Scientist: A phenylalanine on one of the target's helices lies against two binder side chains, one hydrophobic and one charged. The target is an HPt domain-containing protein from Dyadobacter, and the design is a 68-residue minibinder.

The target sequence is: MYPAMNNSHDETSLIDFAYLQEITGGDAELKSELISMFESETVIQLDSIRTNCKAGDLDMLKQSIHKYRSSLFSVGLLNTAAKYKEIESALKRNETVPDLAIQLADLELESNAGLEILKSDQ

The starting binder, our first template, is: SEAEALKEKLEEILKEAEANAQGSKFFQVKLDSVKRKVKAGTTLAEFEELYKRLQAIVQMMYEDFPGQ

A model of the two together, with the target as the first chain:
Amino acid sequence: MYPAMNNSHDETSLIDFAYLQEITGGDAELKSELISMFESETVIQLDSIRTNCKAGDLDMLKQSIHKYRSSLFSVGLLNTAAKYKEIESALKRNETVPDLAIQLADLELESNAGLEILKSDQ
Amino acid sequence: SEAEALKEKLEEILKEAEANAQGSKFFQVKLDSVKRKVKAGTTLAEFEELYKRLQAIVQMMYEDFPGQ
């Protein structure tokens, strides 16, 4: 059995640790506080995103996406935040987002993967 | 002194950044951390490091709240 490491899909690229180190100034207490706040936002906002997407409440969906991408950005999940920002921008322009529920589900998995990496790096 | 001048510049930037961070507790927490260290700081080297860190936080805020 060949252990196929997913080297072409580098999981460490989810979090920009150099960016996180720069904005925290190496302050472990601040980093821990940001990660704790992000964990709380992950619970709250992903549930809100899922619920509002199902309900078709685009105003509340945009609000939840905005809050959550800000938290992703603050803990160094920069690419994930950018993907949420693209969806938010399209919704603000009243554009149809192809496969919106699927895109949001994929981003939820990506966000939870990033949270687990951040928690294990403490 | 050069340290006092940089401390005053940091305080000015913090005041503006705090006003712009009202919509994000994440930025408020990061700015509060810098603010406490500026208050406690005494040396030019400390303030130069805080200046670099504060500029990074402010750049991040601009990208998150671009006004677009």

Colleague: That residue is the target's Phe73, which meets binder helix 3, while helix 2 covers the target's Leu34, Met37 and Phe38. All structures and binding effects here are computed, not measured.

Scientist: Is Arg53Leu expected to increase the binder's affinity?

Colleague: No, a decrease is expected. On helix 3, Arg53 hydrogen-bonds to the backbone of the target's Ile23 and Thr24. Leucine rests against that stretch without bonding, and a purely hydrophobic side chain may be a poor neighbour for polar backbone.

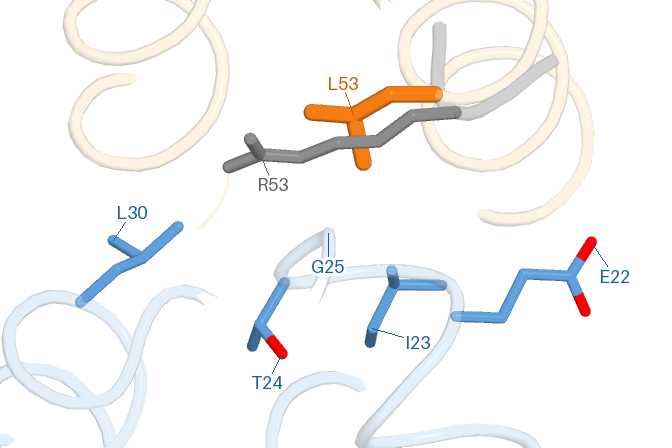
Arg53Leu near target Ile23, Thr24 and Gly25, with the old side chain gray, the new one orange and target residues blue. Throughout, dashed lines are the polar contacts of just the one model drawn; some don't hold up in repeat predictions, and the text doesn't count them.

Scientist: Would you expect Arg53Gln to destabilise the complex?

Colleague: No, the complex is likely much more stable, and this candidate becomes the template. Glutamine keeps both backbone hydrogen bonds and adds packing against the target's Ile23. A shorter, neutral polar side chain may fit this helix end better than arginine.

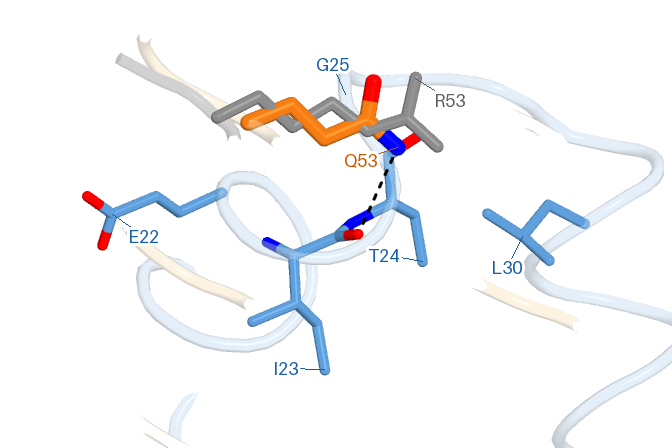
Arg53Gln beside target Ile23, Thr24 and Gly25.

Scientist: Any binding benefit from Lys37Glu/Ile57Val/Phe65Met?

Colleague: None, it's predicted to be a serious liability. In the template, Lys37 forms a salt bridge with the target's Asp27, Ile57 grazes its Ile23, and Phe65 brushes its His66 and Ser70. Glutamate might repel Asp27, but this candidate cannot be placed reliably on the target, and no substitution can be blamed alone.

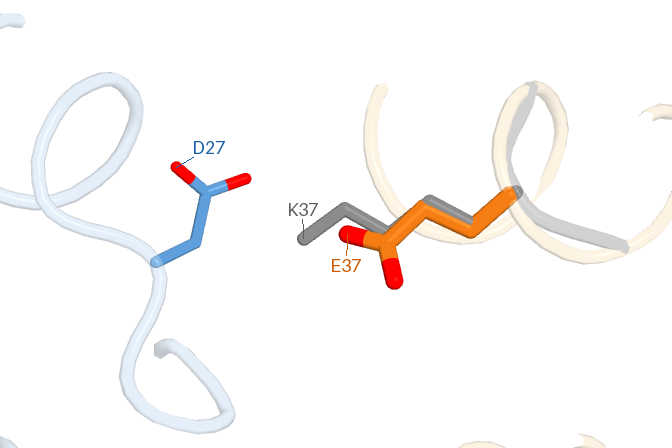
Lys37Glu near target Asp27, with the candidate overlaid on the template's pose.

Scientist: Suppose Lys30Met is introduced. What happens to binding?

Colleague: It likely improves, so Met30 joins the template. On helix 2, lysine touches the target's Leu34 and hydrogen-bonds to its Ser74. Methionine gives up that bond and lies against the target's Ile23 and Leu34. Taking a charge out of these hydrophobic surroundings plausibly helps.

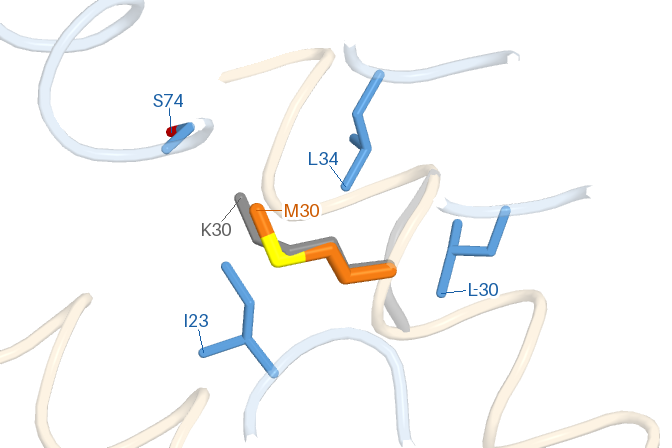
Lys30Met among target Ile23, Leu34 and Ser74.

Scientist: I'm curious whether Lys37Tyr holds the target more firmly than the template does.

Colleague: No, about as firmly in the prediction, so lysine stays. Its salt bridge from helix 2 to the target's Asp27 gives way to a hydrogen bond and packing with the same residue, apparently an even trade.

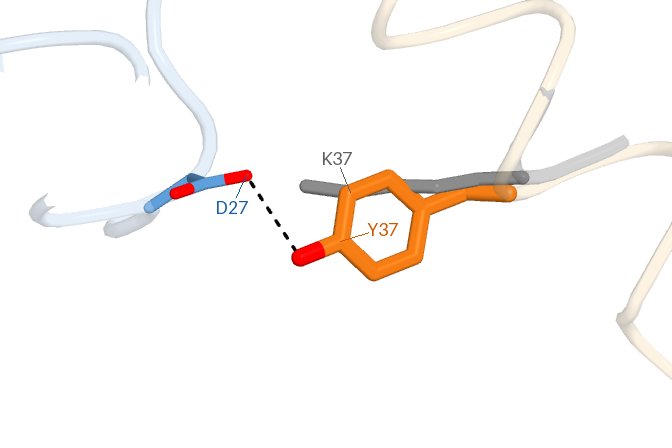
Lys37Tyr beside target Asp27.

Scientist: Assess whether Met30Ser damages binding.

Colleague: It doesn't; predicted binding is steady, and the template keeps methionine. Serine only skims the target's Leu30 and Leu34, while contacts elsewhere rearrange, including a new salt bridge from binder Lys25 to target Glu41. This suggests that losing lysine matters more than gaining methionine's packing.

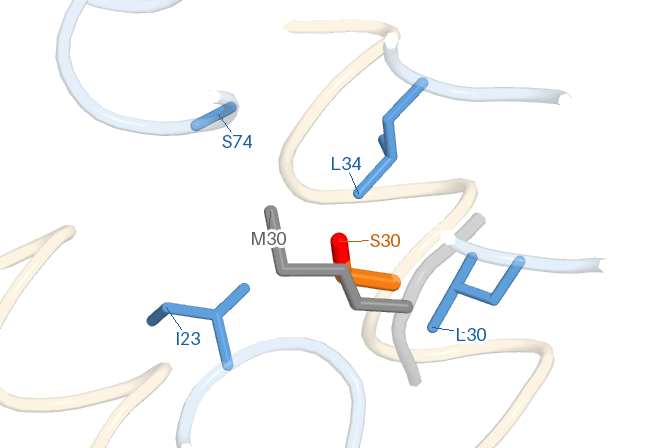
Met30Ser near target Ile23, Leu30 and Leu34.

Scientist: Is Phe26Leu expected to raise affinity?

Colleague: No, little change is expected, and phenylalanine stays. From helix 2, its ring contacts the target's Met37, Phe38, Glu41, Ser71 and Ser74. With leucine the binder shifts, and the side chain meets the target's Met37, Ser70 and Ser74. A smaller hydrophobic group seems sufficient.

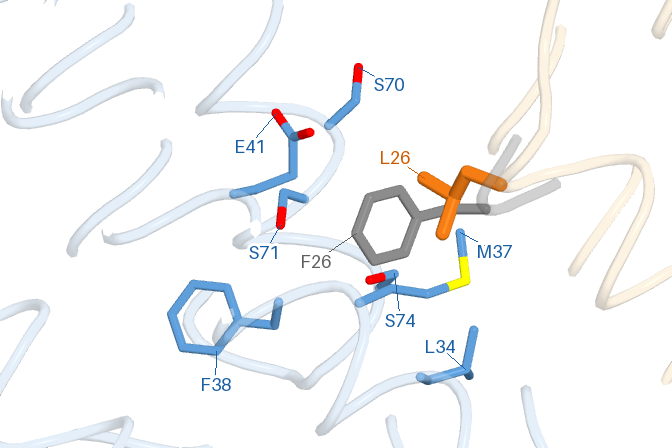
Phe26Leu among target Met37, Phe38, Ser70 and Ser74.

Scientist: Would you expect Gln53Thr to destabilise the complex?

Colleague: No, stability likely stays the same, and glutamine is retained. Threonine loses both backbone hydrogen bonds and touches only the target's Gly25, so those bonds appear dispensable. Changes elsewhere may compensate: binder Ser24 gains a hydrogen bond to target Ser70, for instance, although binder Asp64 loses its own.

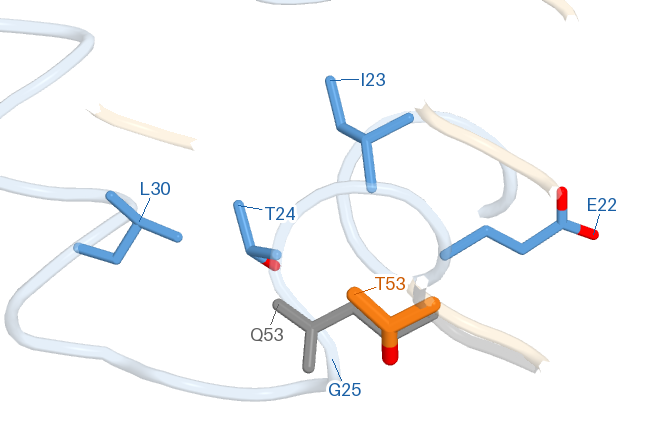
Gln53Thr beside target Ile23, Thr24 and Gly25.

Scientist: Any benefit from Lys37Gly/Gln53Ser/Glu63Asp?

Colleague: None, a large loss of binding is predicted. Gly37 abandons the salt bridge to target Asp27, Ser53 bonds to the target backbone at Glu22 instead of Ile23 and Thr24, and Asp63 still touches target Phe73. Glycine may also loosen helix 2, but the three effects can't be separated.

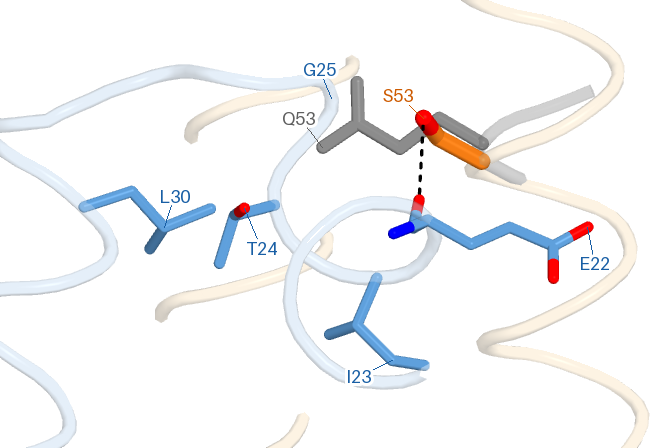
Gln53Ser near target Glu22, Ile23 and Thr24.

Scientist: Suppose the binder carries Phe26Gly. What happens?

Colleague: Binding probably weakens sharply. The ring's broad contact shrinks to faint touches on the target's Leu34, Met37 and Ser74. Since leucine is tolerated, the likely problem is an unfilled hydrophobic patch, perhaps compounded by glycine's flexibility in a helix.

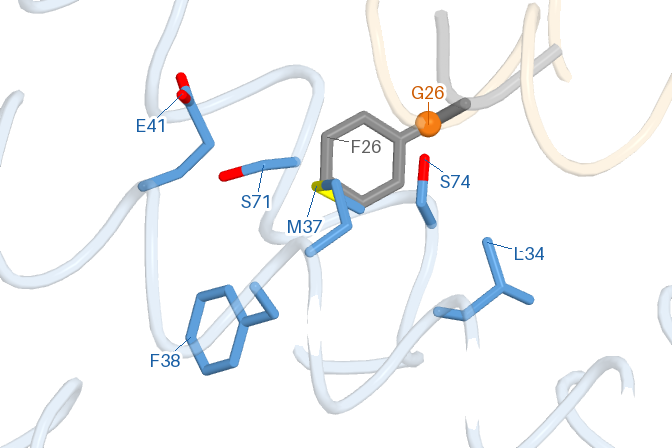
Phe26Gly among target Leu34, Met37, Phe38 and Ser74.

Scientist: Does Lys37Ser leave the target more firmly bound than the template does?

Colleague: No, it is modelled as bound just as firmly, and the template stands. Serine makes no lasting contact with the target, so lysine's salt bridge to Asp27 seems to contribute little, as is common for charge pairs exposed to water.

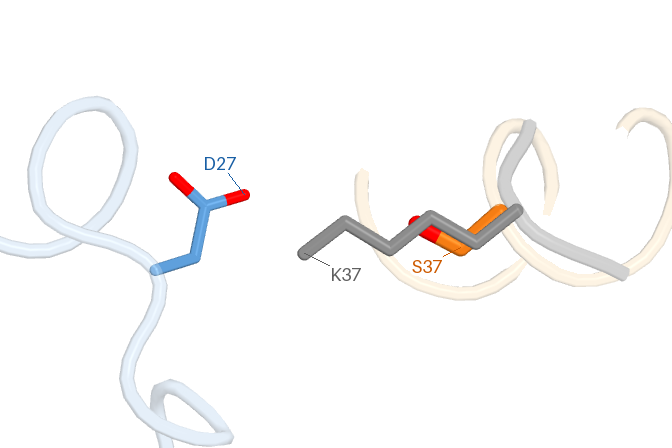
Lys37Ser near target Asp27.

Scientist: Assess whether Ala56His harms binding.

Colleague: It doesn't; computed binding holds level, and alanine stays. Either residue at this helix 3 position leans on the target's Glu22. There seems to be room for the larger ring, but it finds no new partner.

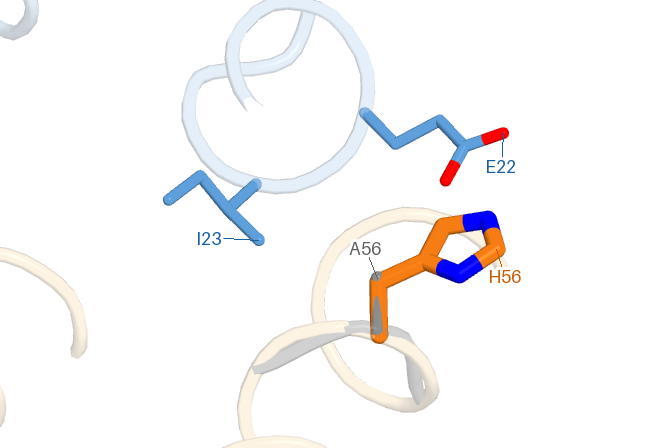
Ala56His beside target Glu22 and Ile23.

Scientist: Is Ser24Asp/Met60Ala/Asp64Phe expected to increase affinity?

Colleague: Yes, an increase is expected, and all three enter the template. In a binder loop, Asp24 hydrogen-bonds to target Ser70, which serine hardly reaches. On helix 3, Ala60 keeps contact with the target's Tyr19 and Phe73 but releases Ile23, now met by binder Ala56. Phe64 trades a salt bridge to target Arg69 and a hydrogen bond to Ser70 for packing across the target's His66, Arg69, Ser70 and Phe73. Binder Lys25 also pairs with target Glu41. The gain can only be credited to the set.

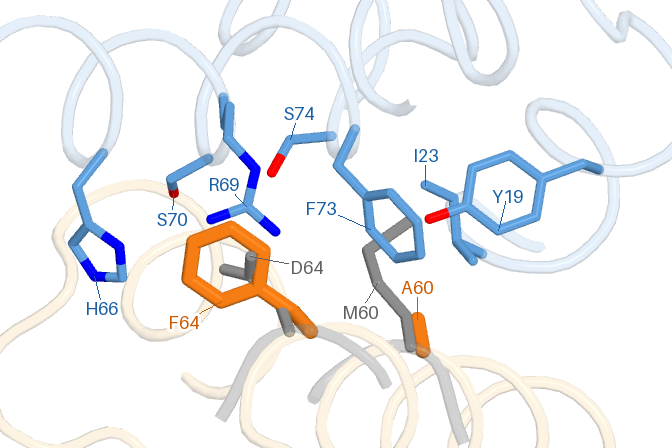
Asp64Phe and Met60Ala with target Tyr19, Ile23, His66, Arg69, Ser70 and Phe73.

Scientist: Would you expect Asp24Pro/Ser33Thr/Gln53Asn to destabilise the complex?

Colleague: Yes, it is likely destabilised. Pro24 loses the hydrogen bond to target Ser70, and neighbouring Lys25 loses its salt bridge. Asn53 bonds to the target backbone at Glu22 and Ile23 but packs less widely than glutamine, while Thr33 keeps serine's contact with target Leu30. Any of the losses could contribute.

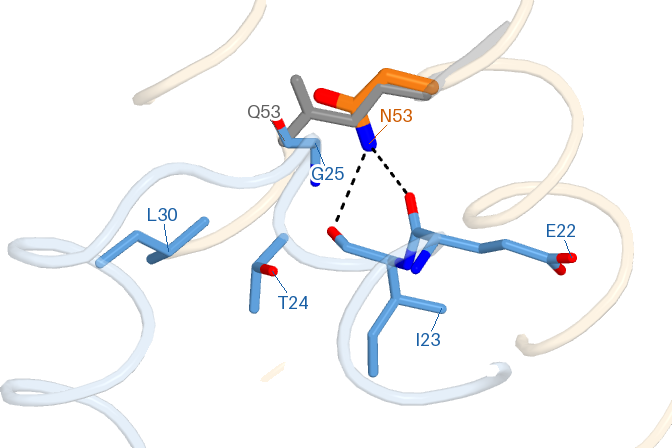
Gln53Asn beside target Glu22, Ile23 and Gly25.

Scientist: Any binding benefit from Phe64Glu?

Colleague: Neither benefit nor harm is predicted, so phenylalanine remains. Glutamate loses the target's His66 but still touches Phe73, and it restores the salt bridge to Arg69 and hydrogen bond to Ser70. Polar bonding and aromatic packing appear to serve about equally here.

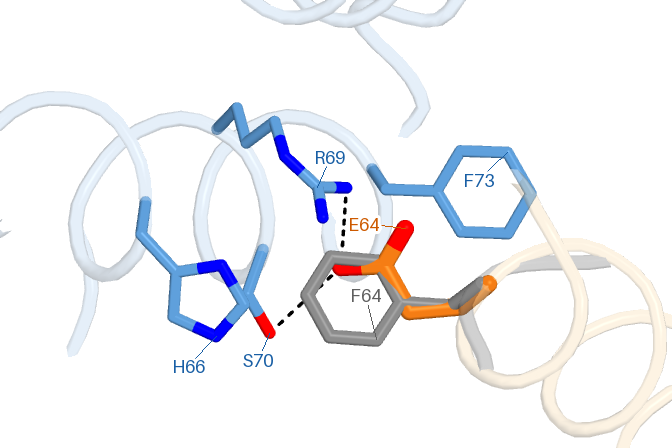
Phe64Glu among target His66, Arg69, Ser70 and Phe73.

Scientist: Suppose Ser33Phe goes in. What happens to binding?

Colleague: Probably little change at all, and serine stays. From helix 2, the ring keeps the contact with target Leu30 and also reaches Asp27. That charged loop residue may offer little to a hydrophobic group.

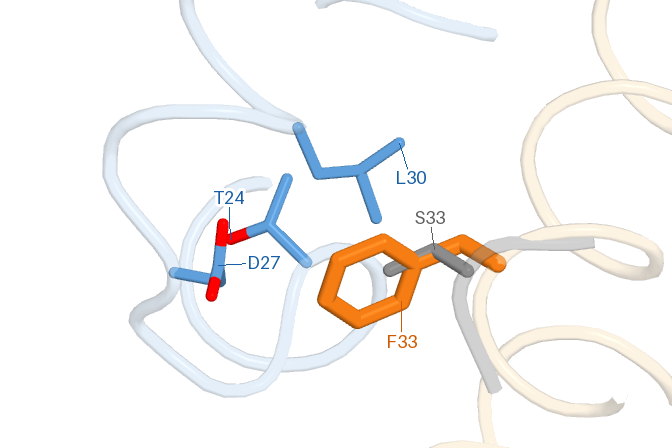
Ser33Phe near target Asp27 and Leu30.

Scientist: I'm curious whether Val29Phe/Ser33Phe/Ala60Met grips the target more firmly than the template.

Colleague: No, the predicted grip is about equal. Phe29 adds target Leu30 to valine's contacts with Glu33 and Met37, Phe33 extends to the target's Asp27 and Glu29, and Met60 regains target Ile23. Binder Lys25 and Met30 lose some packing, which may offset those additions.

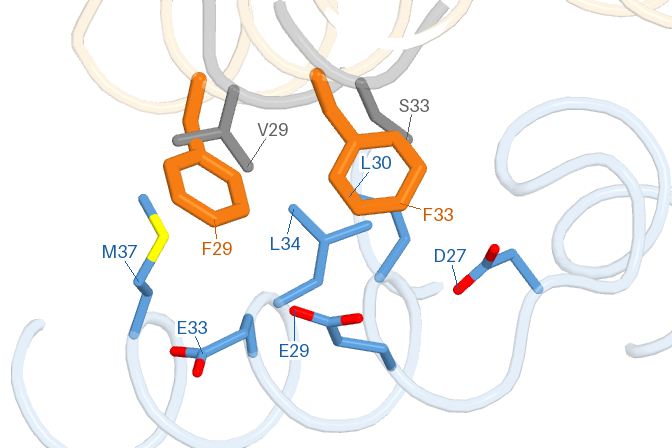
Val29Phe and Ser33Phe with target Asp27, Glu29, Leu30, Glu33 and Met37.

Scientist: Which candidate ranks highest overall?

Colleague: The one carrying Ser24Asp/Lys30Met/Arg53Gln/Met60Ala/Asp64Phe. It is predicted to bind far better than the start, and its interface is modelled with confidence.

Its sequence is: SEAEALKEKLEEILKEAEANAQGDKFFQVMLDSVKRKVKAGTTLAEFEELYKQLQAIVQAMYEFFPGQ

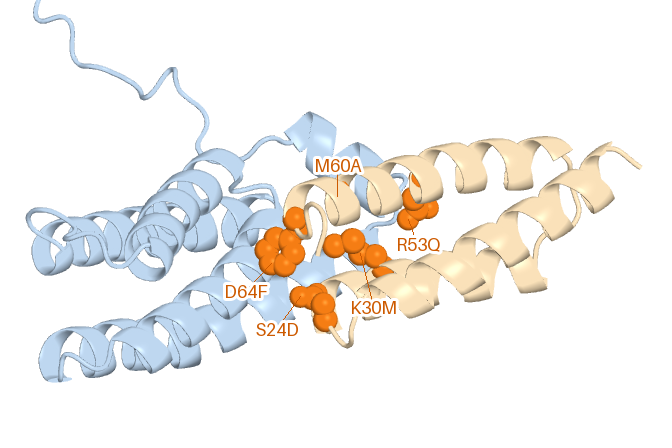
The whole final complex, with the target pale blue, the binder pale orange and side chains that differ from the start as orange spheres.

Scientist: What does this target want from a binder?

Colleague: The predictions favor a substantial hydrophobic side chain at binder position 26, phenylalanine or leucine, against the target's Met37 and Ser74. At 30 they favor an uncharged residue near target Leu34, with methionine and serine comparable. At 53 they favor a neutral polar residue, glutamine or threonine, facing the target stretch from Ile23 to Gly25.

Around the target's Ser70 and Phe73, they favor binder Asp24, Ala60 and Phe64 as a group, with glutamate an equal alternative at 64. Binder position 37 accepts lysine, tyrosine or serine, and extra bulk at 29, 33 or 56 brings no predicted gain in these candidates.

The clearest things to avoid in the binder are glycine at 26, lysine at 30, and leucine or arginine at 53. Glutamate or glycine at 37, proline at 24, and serine or asparagine at 53 also deserve caution, although their predicted losses come only in combination with other substitutions.